Engineer: What surface of the target does this nanobody cover?

Analyst: A patch made mostly of loops on the Arabidopsis thaliana mitotic checkpoint protein BUB3.3, where acidic side chains lie among aromatic and aliphatic ones. All structures and binding effects here are computed, not measured.

Engineer: The target sequence is: MSGDRLEFENPIEDAVSRLRFSPQSNNLLVASWDSYLRLYDVESSSLSLELNSQAALLDCCFENESTSFTSGSDGFIRRYDLNAGTVDTIGRHDDISTSIVYSYEKGEVISTGFDEKIKFWDTRQRESLVFSTDAGGAVGCVTVSGNNLVVCVDASMHIYDLRNLDEAFQSYASQVEVPIRCITSVPYSRGYAVGSVDGRVAVDFPNTSCSSEIKYSFRCHPKSRNGRLDGVCINAIEFSPCGSGTFVTGDNEGYVISWNAKSRRRLNELPRYSNSIASLAFDHTGELLAIASSHTYQDAKEKEEAPQVFIHRL

The starting nanobody is: QVQLQESGGGLVQPGGSLRLSCAASGFTFSSYAMSWVRQAPGEGREWVSSISWSGGSTYYADSVKGRFTIARDNVKNTLYLLMDSLKSDDTAVYYCAKHAYGLPWSRFDYWGQGTQVTVSS

The predicted pose of the binder on its target:
């Protein structure tokens, strides 16, 4: 296993659902099913904050250095004051809330839930719900980039224009043709990279007219190496912010693999982690990679041992 | 202090119907996912069905899809399993199980004592 393992005052007692670095610092959010949101200062190697809630936390995001949000198993959307060390509720989905992201373009928090809704929350108001729309099905994952929100429903990307939310979403079928497990925006284009439940990665360019934006897909584990790795779910996919085209994948067999999207080459493979890779995050410089080795409840052979979080230097 | 009490089991002919109930107390019922799990004589426990905290999401084992319906009443703190088109293979002790969270795929933390369902001609 590669990287420095993080230590916490309250040991992580259940799955890590999401890691997020601040866009401006080396502050790391760790959301867990044990109901704690943890803020870790990676630069000083110290825990800054642990805030308990009453539900499994399934996703988290930063608004800024002092404010963050979580989605939870009870459907509540929670706001965290990271300076005061307090938490409050800004609203709720009518079922489990699975994903939460912040749109810097709109200045709004966006959440999804098993109620098949996408909800928009204005952080400048206490009565925060400002818009709600249908996701078009059960949402598997979400990304936001500029004025585009993409929610994945089965093998399709449902693309919303944040400037025209009254219009119907555009549906785009992914090349993987099986359920999409994770999605990230390509930082140097209008493309998206997806990881599938069956171990494939696709780089897609919805509505492109650019000749250099040619879609492609591949299997993370070639059949010639090991047929047992052919159907390994890709739980996490993230681009380095440094513009080189480097991205990483994390899967249910504990593999973290780096790739270059421009050259289409496999670059490096870290030593196998002891459990599934539940989440990956680059710091804002691309020099650090946070790695969650944790059960995801998606594979019966996963052990429910204490999850671990590592910082790998690149 | 968490208590789960199943009822509604009994002897039924193949093709018949039963409704199982599970009365819950000692916790905030509406905050947690619930499941039915069954155990046939001489066999391990088999997951049957799960329901999210709100009742909005339901899940079924392939062996019972289309025949069984899970439901909950968060006012009465009661979980239900409506069983139709019963087969001899459905003969088992049925347990009510509480999940640790509102998510129907999270681990179980408490179990009831079970109610016997016997399907025989």
């Amino acid at each position: 296993m590669s990287g420095d393992r993080l230590e916490f005052e309250n040991p992580i007692e259940d799955a890590v659902s999401r890691l997020r670095f601040s866009p401006q610092s080396n502050n790391l959010l760790v959301a867990s099913w044990d109901s704690y949101l943890r803020l870790y200062d990676v630069e000083s190697s110290s825990l800054s904050l642990e805030l308990n809630s009453q539900a499994a936390l399934l996703d988290c995001c930063f608004e800024n250095e002092s404010t963050s949000f979580t989605s939870g198993s009870d459907g509540f959307i929670r706001r965290y004051d990271l300076n005061a060390g307090t938490v409050d509720t800004i609203g709720r989905h009518d079922d489990i809330s699975t994903s939460i992201v912040y749109s810097y373009e709109k200045g709004e928090v966006i959440s999804t839930g098993f109620d098949e809704k996408i909800k928009f929350w204005d952080t400048r108001q206490r009565e925060s719900l400002v818009f709600s729309t249908d996701a078009g099905g059960a949402v598997g994952c979400v990304t936001v980039s500029g004025n585009n929100l993409v929610v994945c429903v089965d093998a399709s990307m449902h693309i919303y224009d944040l400037r025209n939310l009254d219009e119907a979403f555009q549906s785009y079928a992914s090349q993987v043709e099986v359920p999409i497990r994770c999605i990230t925006s390509v930082p140097y284009s209008r493309g998206y990279a997806v990881g599938s439940v069956d171990g494939r990665v696709a780089v897609d360019f919805p509505n492109t007219s650019c000749s250099s934006e040619i879609k492609y897909s591949f299997r993370c584990h070639p059949k010639s190496r090991n047929g047992r790795l052919d159907g390994v779910c890709i739980n996490a996919i993230e681009f380095s912010p440094c513009g080189s085209g480097t991205f990483v994948t994390g899967d249910n067999e504990g593999y973290v693999i780096s790739w270059n999207a421009k050259s289409r080459r496999r670059l490096n493979e870290l030593p196998r982690y002891s459990n599934s890779i539940a989440s990956l995050a680059f710091d804002h410089t691309g020099e650090l990679l946070a790695i969650a080795s944790s059960h995801t409840y998606q594979d019966a052979k996963e052990k429910e041992e204490a999850p671990q979080v590592f910082i790998h230097r690149l | 202090q968490v208590q789960l009490q199943e009822s509604g089991g009994g002897l039924v002919q193949p093709g018949g119907s039963l409704r199982l109930s599970c009365a819950a107390s000692g916790f905030t019922f509406s905050s947690y996912a619930m499941s039915w799990v069954r155990q046939a004589p001489g066999e391990g426990r088999e997951w049957v069905s799960s329901i999210s905290w709100s009742g909005g999401s339901t899940y079924y084992a392939d062996s019972v899809k289309g025949r069984f319906t899970i439901a909950r009443d968060n006012v009465k703190n009661t979980l239900y399993l409506l069983m139709d088109s019963l087969k001899s293979d459905d003969t088992a002790v049925y347990y009510c199980a509480k999940h640790a969270y509102g998510l129907p795929w999270s681990r179980f933390d408490y179990w009831g004592q079970g109610t016997q369902v016997t399907v025989s001609s």

Numbering each chain sequentially, what touches what?

Analyst: In the binder's CDR2, Ser52, Ser54 and Ser57 hydrogen-bond to target Asp95, with Trp53 packed alongside. In CDR3, Tyr101, Leu103, Trp105 and Ser106 gather around target Trp33, while Arg107 forms a salt bridge with target Asp14.

Engineer: The first step on the binder is p.Ser30Glu/p.Ala100Ser. What happens?

Analyst: Neither Ser30 in CDR1 nor Ala100 in CDR3 has a lasting target contact. Predicted binding is unchanged. The replacements find no partners either, although binder Arg107 gains bonds to target Tyr297 and Glu304. The parent sequence, meaning the best design so far, stays.

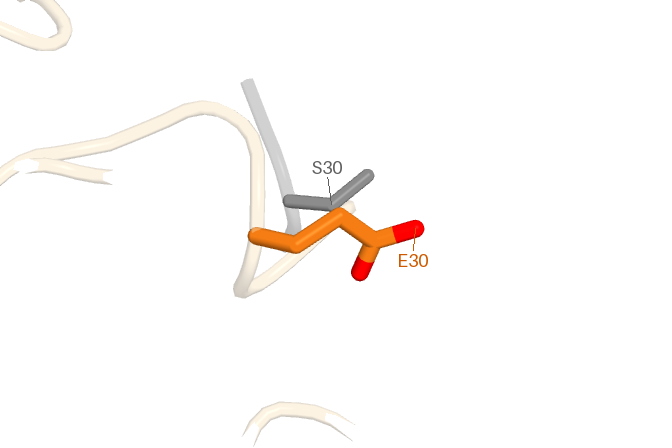
Substitution p.Ser30Glu, old side chain gray and new orange, with no target residue (blue in other close-ups) near enough to draw. Throughout, dashed lines are the polar contacts of just the one model drawn; the description keeps to bonds found in a majority of the models.

Engineer: And p.Ala100Ser/p.Ser106Arg?

Analyst: Ala100 is free of the target, while Ser106 rests on target Trp33. Predicted binding is reduced, and both substitutions are dropped. The binder cannot be placed reliably. Since Ser100 is tolerated in the previous step, crowding by the long arginine is the likelier cause.

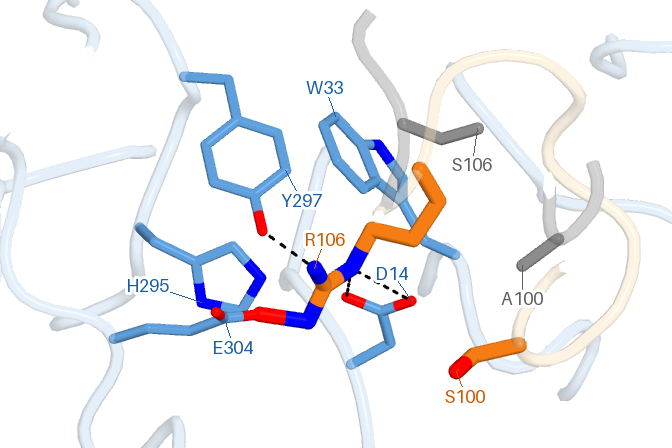
Substitutions p.Ala100Ser/p.Ser106Arg with target Asp14, Trp33, Tyr297 and Glu304.

Engineer: What about p.Tyr32Phe/p.Ala100Lys?

Analyst: Tyr32 in CDR1, like Ala100, lacks a stable partner. The variant ranks about level, so the parent sequence stands. Neither new side chain engages the target, and binder Arg107 again reaches target Tyr297 and Glu304 without evident benefit.

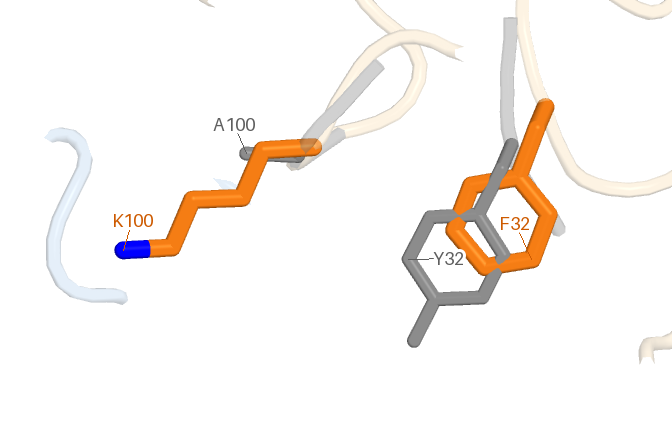
Substitutions p.Tyr32Phe/p.Ala100Lys, with no target residue close enough to show.

Engineer: How does p.Tyr59Phe/p.Ser106Ala fare?

Analyst: Tyr59 in CDR2 only grazes target Phe114, and Ser106 lies against target Trp33. The modelled interface improves greatly, making this the parent sequence. Phe59 packs against Phe114, and Ala106 keeps the Trp33 contact. Binder Ser57 also settles onto Phe114 and hydrogen-bonds to its backbone. Each substitution removes a hydroxyl beside an aromatic ring, which plausibly eases nonpolar packing, but this step cannot divide the credit.

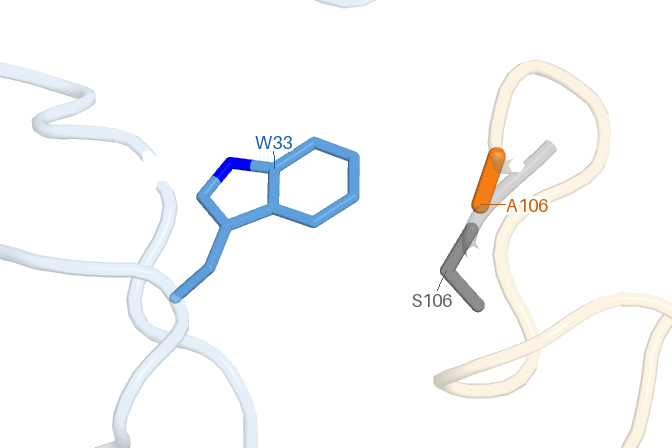
Substitution p.Ser106Ala with target Trp33.

Engineer: What does p.Ser57Asn/p.Trp105Ile do?

Analyst: Ser57 holds that backbone bond, and Trp105 spans target Trp33, Leu58 and Phe114. The modelled interaction gets much weaker, and the pair is discarded. No dependable pose emerges. Losing the broad indole ring could hollow out the interface, or asparagine could fit poorly at 57.

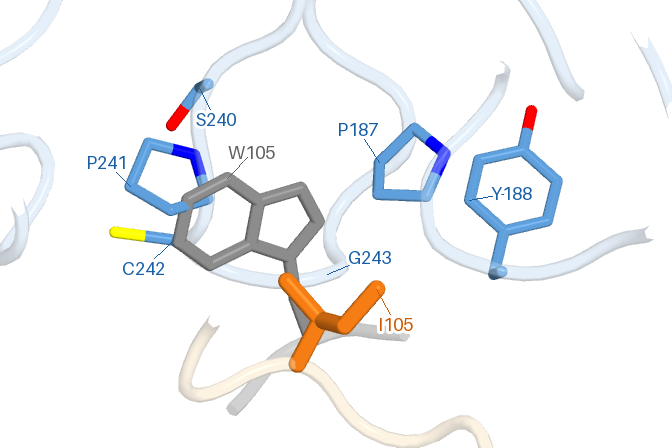
Substitution p.Trp105Ile, with the parent binder overlaid on the variant's pose, near target Pro187, Tyr188 and Ser240 to Gly243.

Engineer: And p.Gly102Leu alone?

Analyst: Gly102 in CDR3 just brushes target Ile96. The substitution is predicted to diminish binding sharply, so glycine stays. The binder's placement becomes uncertain. There may be no room for leucine, or the loop may need a backbone shape that glycine adopts more easily.

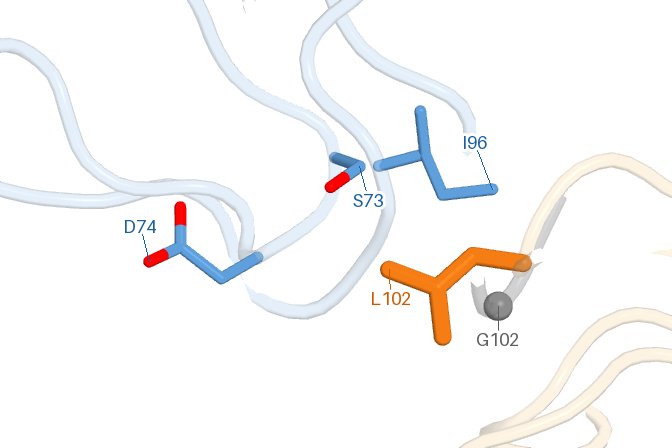
Substitution p.Gly102Leu with target Ser73, Asp74 and Ile96.

Engineer: What follows from p.Phe59Trp/p.Ala100Lys/p.Ala106Ser?

Analyst: Phe59 sits on target Phe114 and Ala106 on target Trp33, while Ala100 has no partner. The variant probably ranks lower and is not kept. Trp59 still meets Phe114, but Lys100 only skims target Asp14, as Ser106 does Trp33 and Gln298. Binder Ser57 and Pro104 lose their hold on Phe114, which may account for any decline.

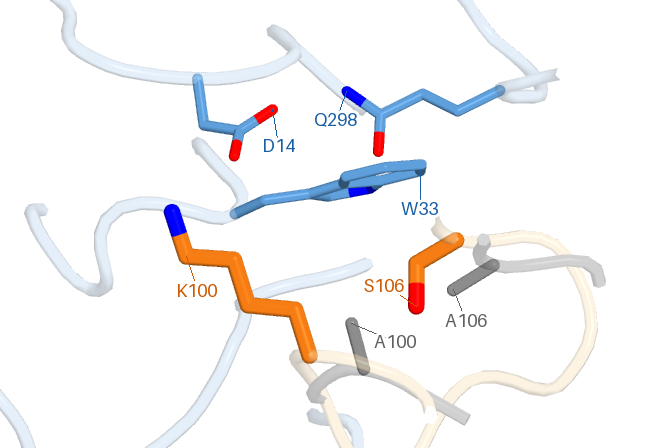
Substitutions p.Ala100Lys/p.Ala106Ser with target Asp14, Trp33 and Gln298.

Engineer: And p.Phe59Tyr/p.Ala100Arg/p.Ala106Ser?

Analyst: The same contacts with target Phe114 and Trp33 are involved. The modelled interface deteriorates greatly, so the parent sequence remains. Arg100 forms a salt bridge with target Asp14, but Tyr59 hardly reaches Phe114, and binder Ser57 leaves it for target Asp95. Restoring both hydroxyls appears to undo the earlier gain despite the new charge pair.

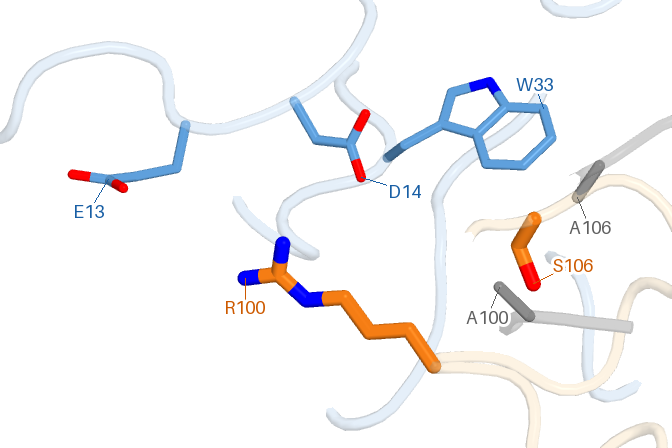
Substitutions p.Ala100Arg/p.Ala106Ser with target Glu13, Asp14 and Trp33.

Engineer: What about p.Tyr32Phe/p.Ala100Arg/p.Ala106Ser?

Analyst: Of these, only Ala106 steadily touches the target, at Trp33. Predicted binding is unchanged, and nothing is carried forward. Ser106 keeps that contact, Arg100 pairs with target Asp14, and Phe32 stays unengaged. This variant differs from the previous one only in having Phe59 and the seemingly neutral Phe32, which suggests that position 59 matters more than the choice of alanine or serine at 106.

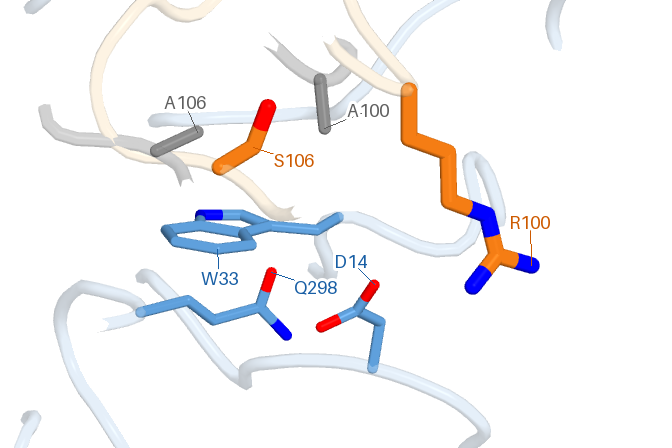
Substitutions p.Ala100Arg/p.Ala106Ser with target Asp14, Trp33 and Gln298.

Engineer: How does p.Ala100Lys/p.Leu103Ile turn out?

Analyst: Ala100 has no steady partner, whereas Leu103 nestles among target Trp33, Leu58, Ser73 and Ile96. Predicted binding is improved, and both substitutions enter the parent sequence. Lys100 forms a salt bridge with target Asp14, and Ile103 keeps those neighbours except Ile96. Charge pairing or isoleucine's branching may help. Neither is isolated, and earlier variants with a positive residue at 100 show no gain.

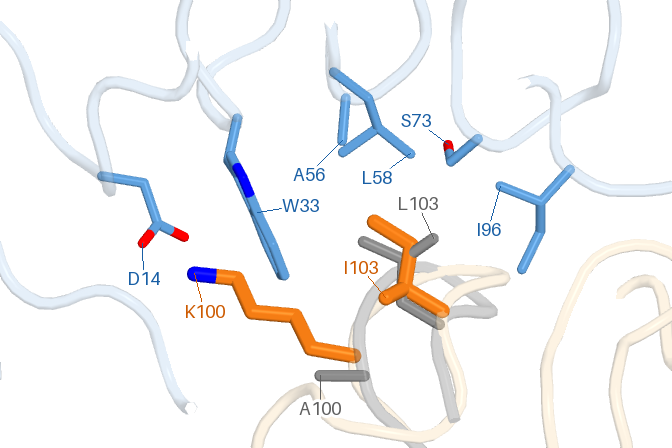
Substitutions p.Ala100Lys/p.Leu103Ile with target Asp14, Trp33, Leu58, Ser73 and Ile96.

Engineer: And p.Phe59Trp by itself?

Analyst: Phe59 lies against target Phe114. The modelled interaction is about as strong as before, so phenylalanine stays. Trp59 packs on the same ring, suggesting that a larger aromatic fits and that tyrosine's drawback is its hydroxyl.

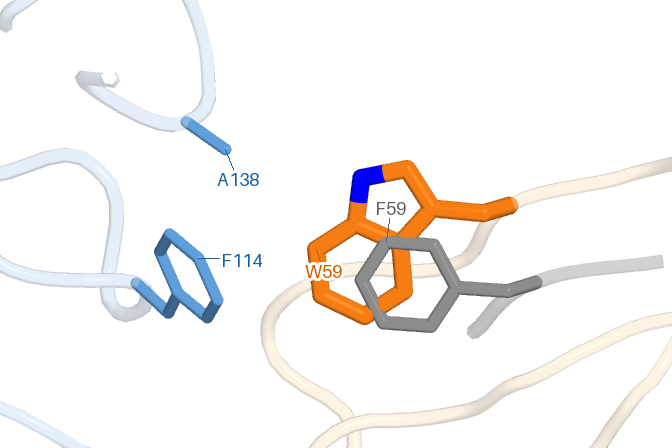
Substitution p.Phe59Trp with target Phe114 and Ala138.

Engineer: What happens with p.Ser57Thr/p.Ile103Val?

Analyst: Ser57 bonds to the backbone of target Phe114, and Ile103 touches target Trp33, Leu58 and Ser73. The variant ranks slightly lower and is set aside. Thr57 still touches Phe114 but bonds to target Asp95 instead, and binder Phe59 loses its packing. The smaller Val103 trades Leu58 for Ile96. Either rearrangement could explain the small cost.

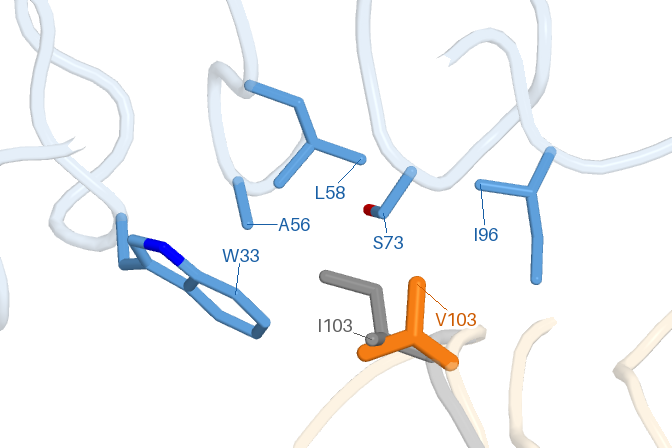
Substitution p.Ile103Val with target Trp33, Leu58, Ser73 and Ile96.

Engineer: What does p.Gly56Lys do?

Analyst: Gly56 in CDR2 hydrogen-bonds through its backbone to target Asp95. The substitution is predicted to boost binding and joins the parent sequence. Lys56 lies against target Asp115 and Glu116. Added contact and a positive charge near these acids probably help, although no salt bridge appears.

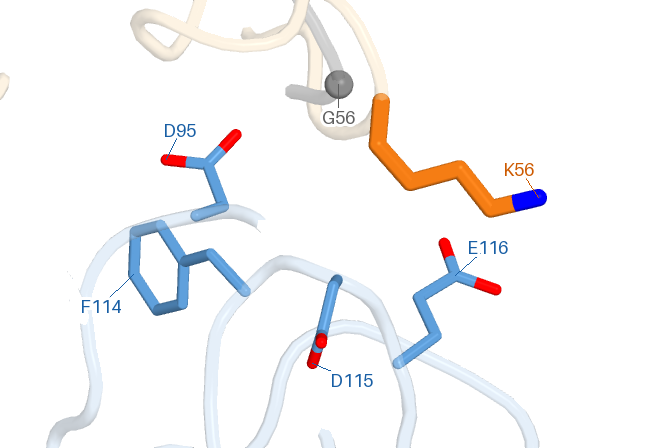
Substitution p.Gly56Lys with target Asp95, Phe114, Asp115 and Glu116.

Engineer: And p.Ser57Val/p.Tyr110Val?

Analyst: Ser57 both touches target Phe114 and bonds to its backbone, while Tyr110 in CDR3 has no lasting contact. The modelled interaction gets weaker, so neither substitution is kept. Val57 retains the packing but has no hydroxyl for the bond, a plausible cause. Val110 stays off the target, though an indirect effect is possible.

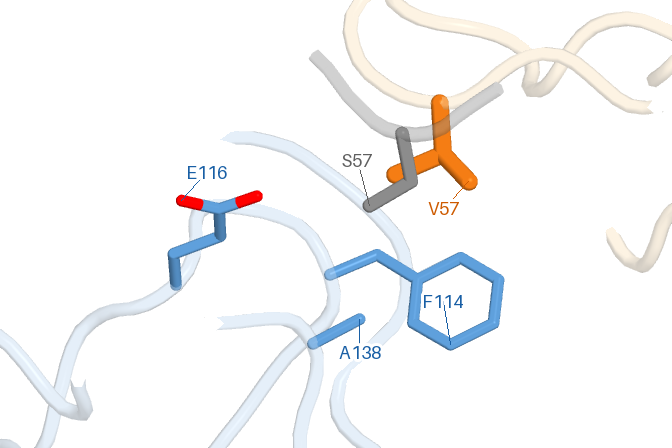
Substitution p.Ser57Val with target Phe114, Glu116 and Ala138.

Engineer: How about p.Lys56Gly/p.Ser57Thr/p.Thr58Lys?

Analyst: In this CDR2 stretch, Lys56 meets target Asp115 and Glu116, Ser57 holds target Phe114, and Thr58 is unengaged. Predicted binding is reduced, and the parent sequence stands. Gly56 merely grazes target Asp95, and Lys58 finds no partner. Thr57 again bonds to Asp95 while binder Phe59 slips off Phe114. Both that shift and the loss of Lys56 may contribute.

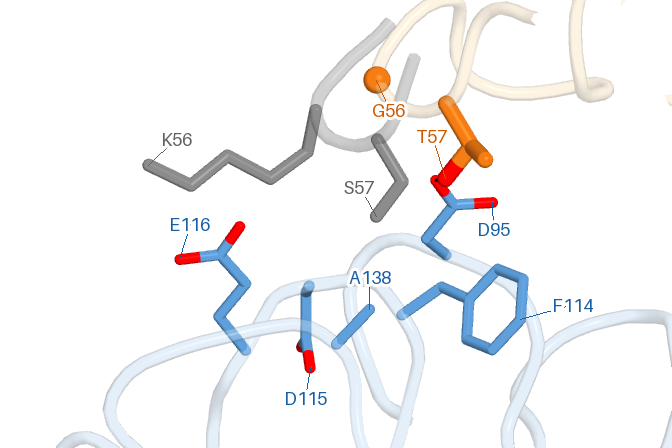
Substitutions p.Lys56Gly/p.Ser57Thr with target Asp95, Phe114, Asp115 and Glu116.

Engineer: Which design ranks highest overall?

Analyst: The one carrying p.Gly56Lys/p.Tyr59Phe/p.Ala100Lys/p.Leu103Ile/p.Ser106Ala. It ranks far higher than the start, with a confidently modelled interface. Its sequence is: QVQLQESGGGLVQPGGSLRLSCAASGFTFSSYAMSWVRQAPGEGREWVSSISWSGKSTFYADSVKGRFTIARDNVKNTLYLLMDSLKSDDTAVYYCAKHKYGIPWARFDYWGQGTQVTVSS

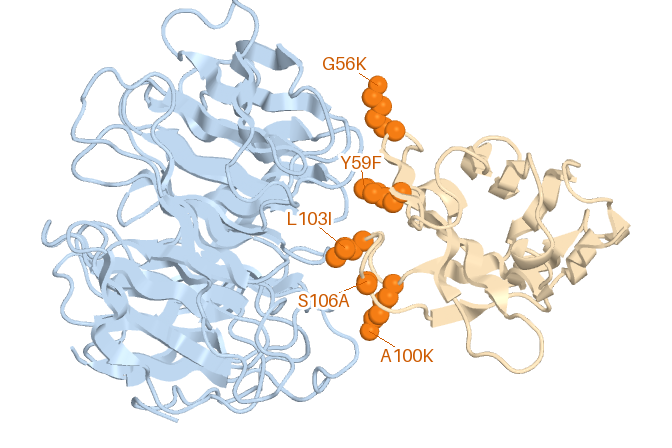
The whole final complex, target pale blue and binder pale orange, with side chains that differ from the start as orange spheres.

Engineer: So what does this target want from a binder?

Analyst: The predictions favor nonpolar cover for target Trp33 and Phe114. That comes from binder Tyr101, Ile103, Pro104, Trp105 and a small residue at 106, plus phenylalanine or tryptophan at 59. Around this core, binder Ser52 and Ser54 bond to target Asp95 with Trp53 packed beside them, and Ser57 bonds to the backbone of target Phe114.

They also favor Lys56 beside target Asp115 and Glu116, while binder Arg107 pairs with target Glu304. Lys100 is less certain, since its salt bridge is not a steady feature of the final model.

They argue against leucine in place of Gly102 and, from combined substitutions, against tyrosine at 59, arginine at 106, and replacing Ser57 or Trp105.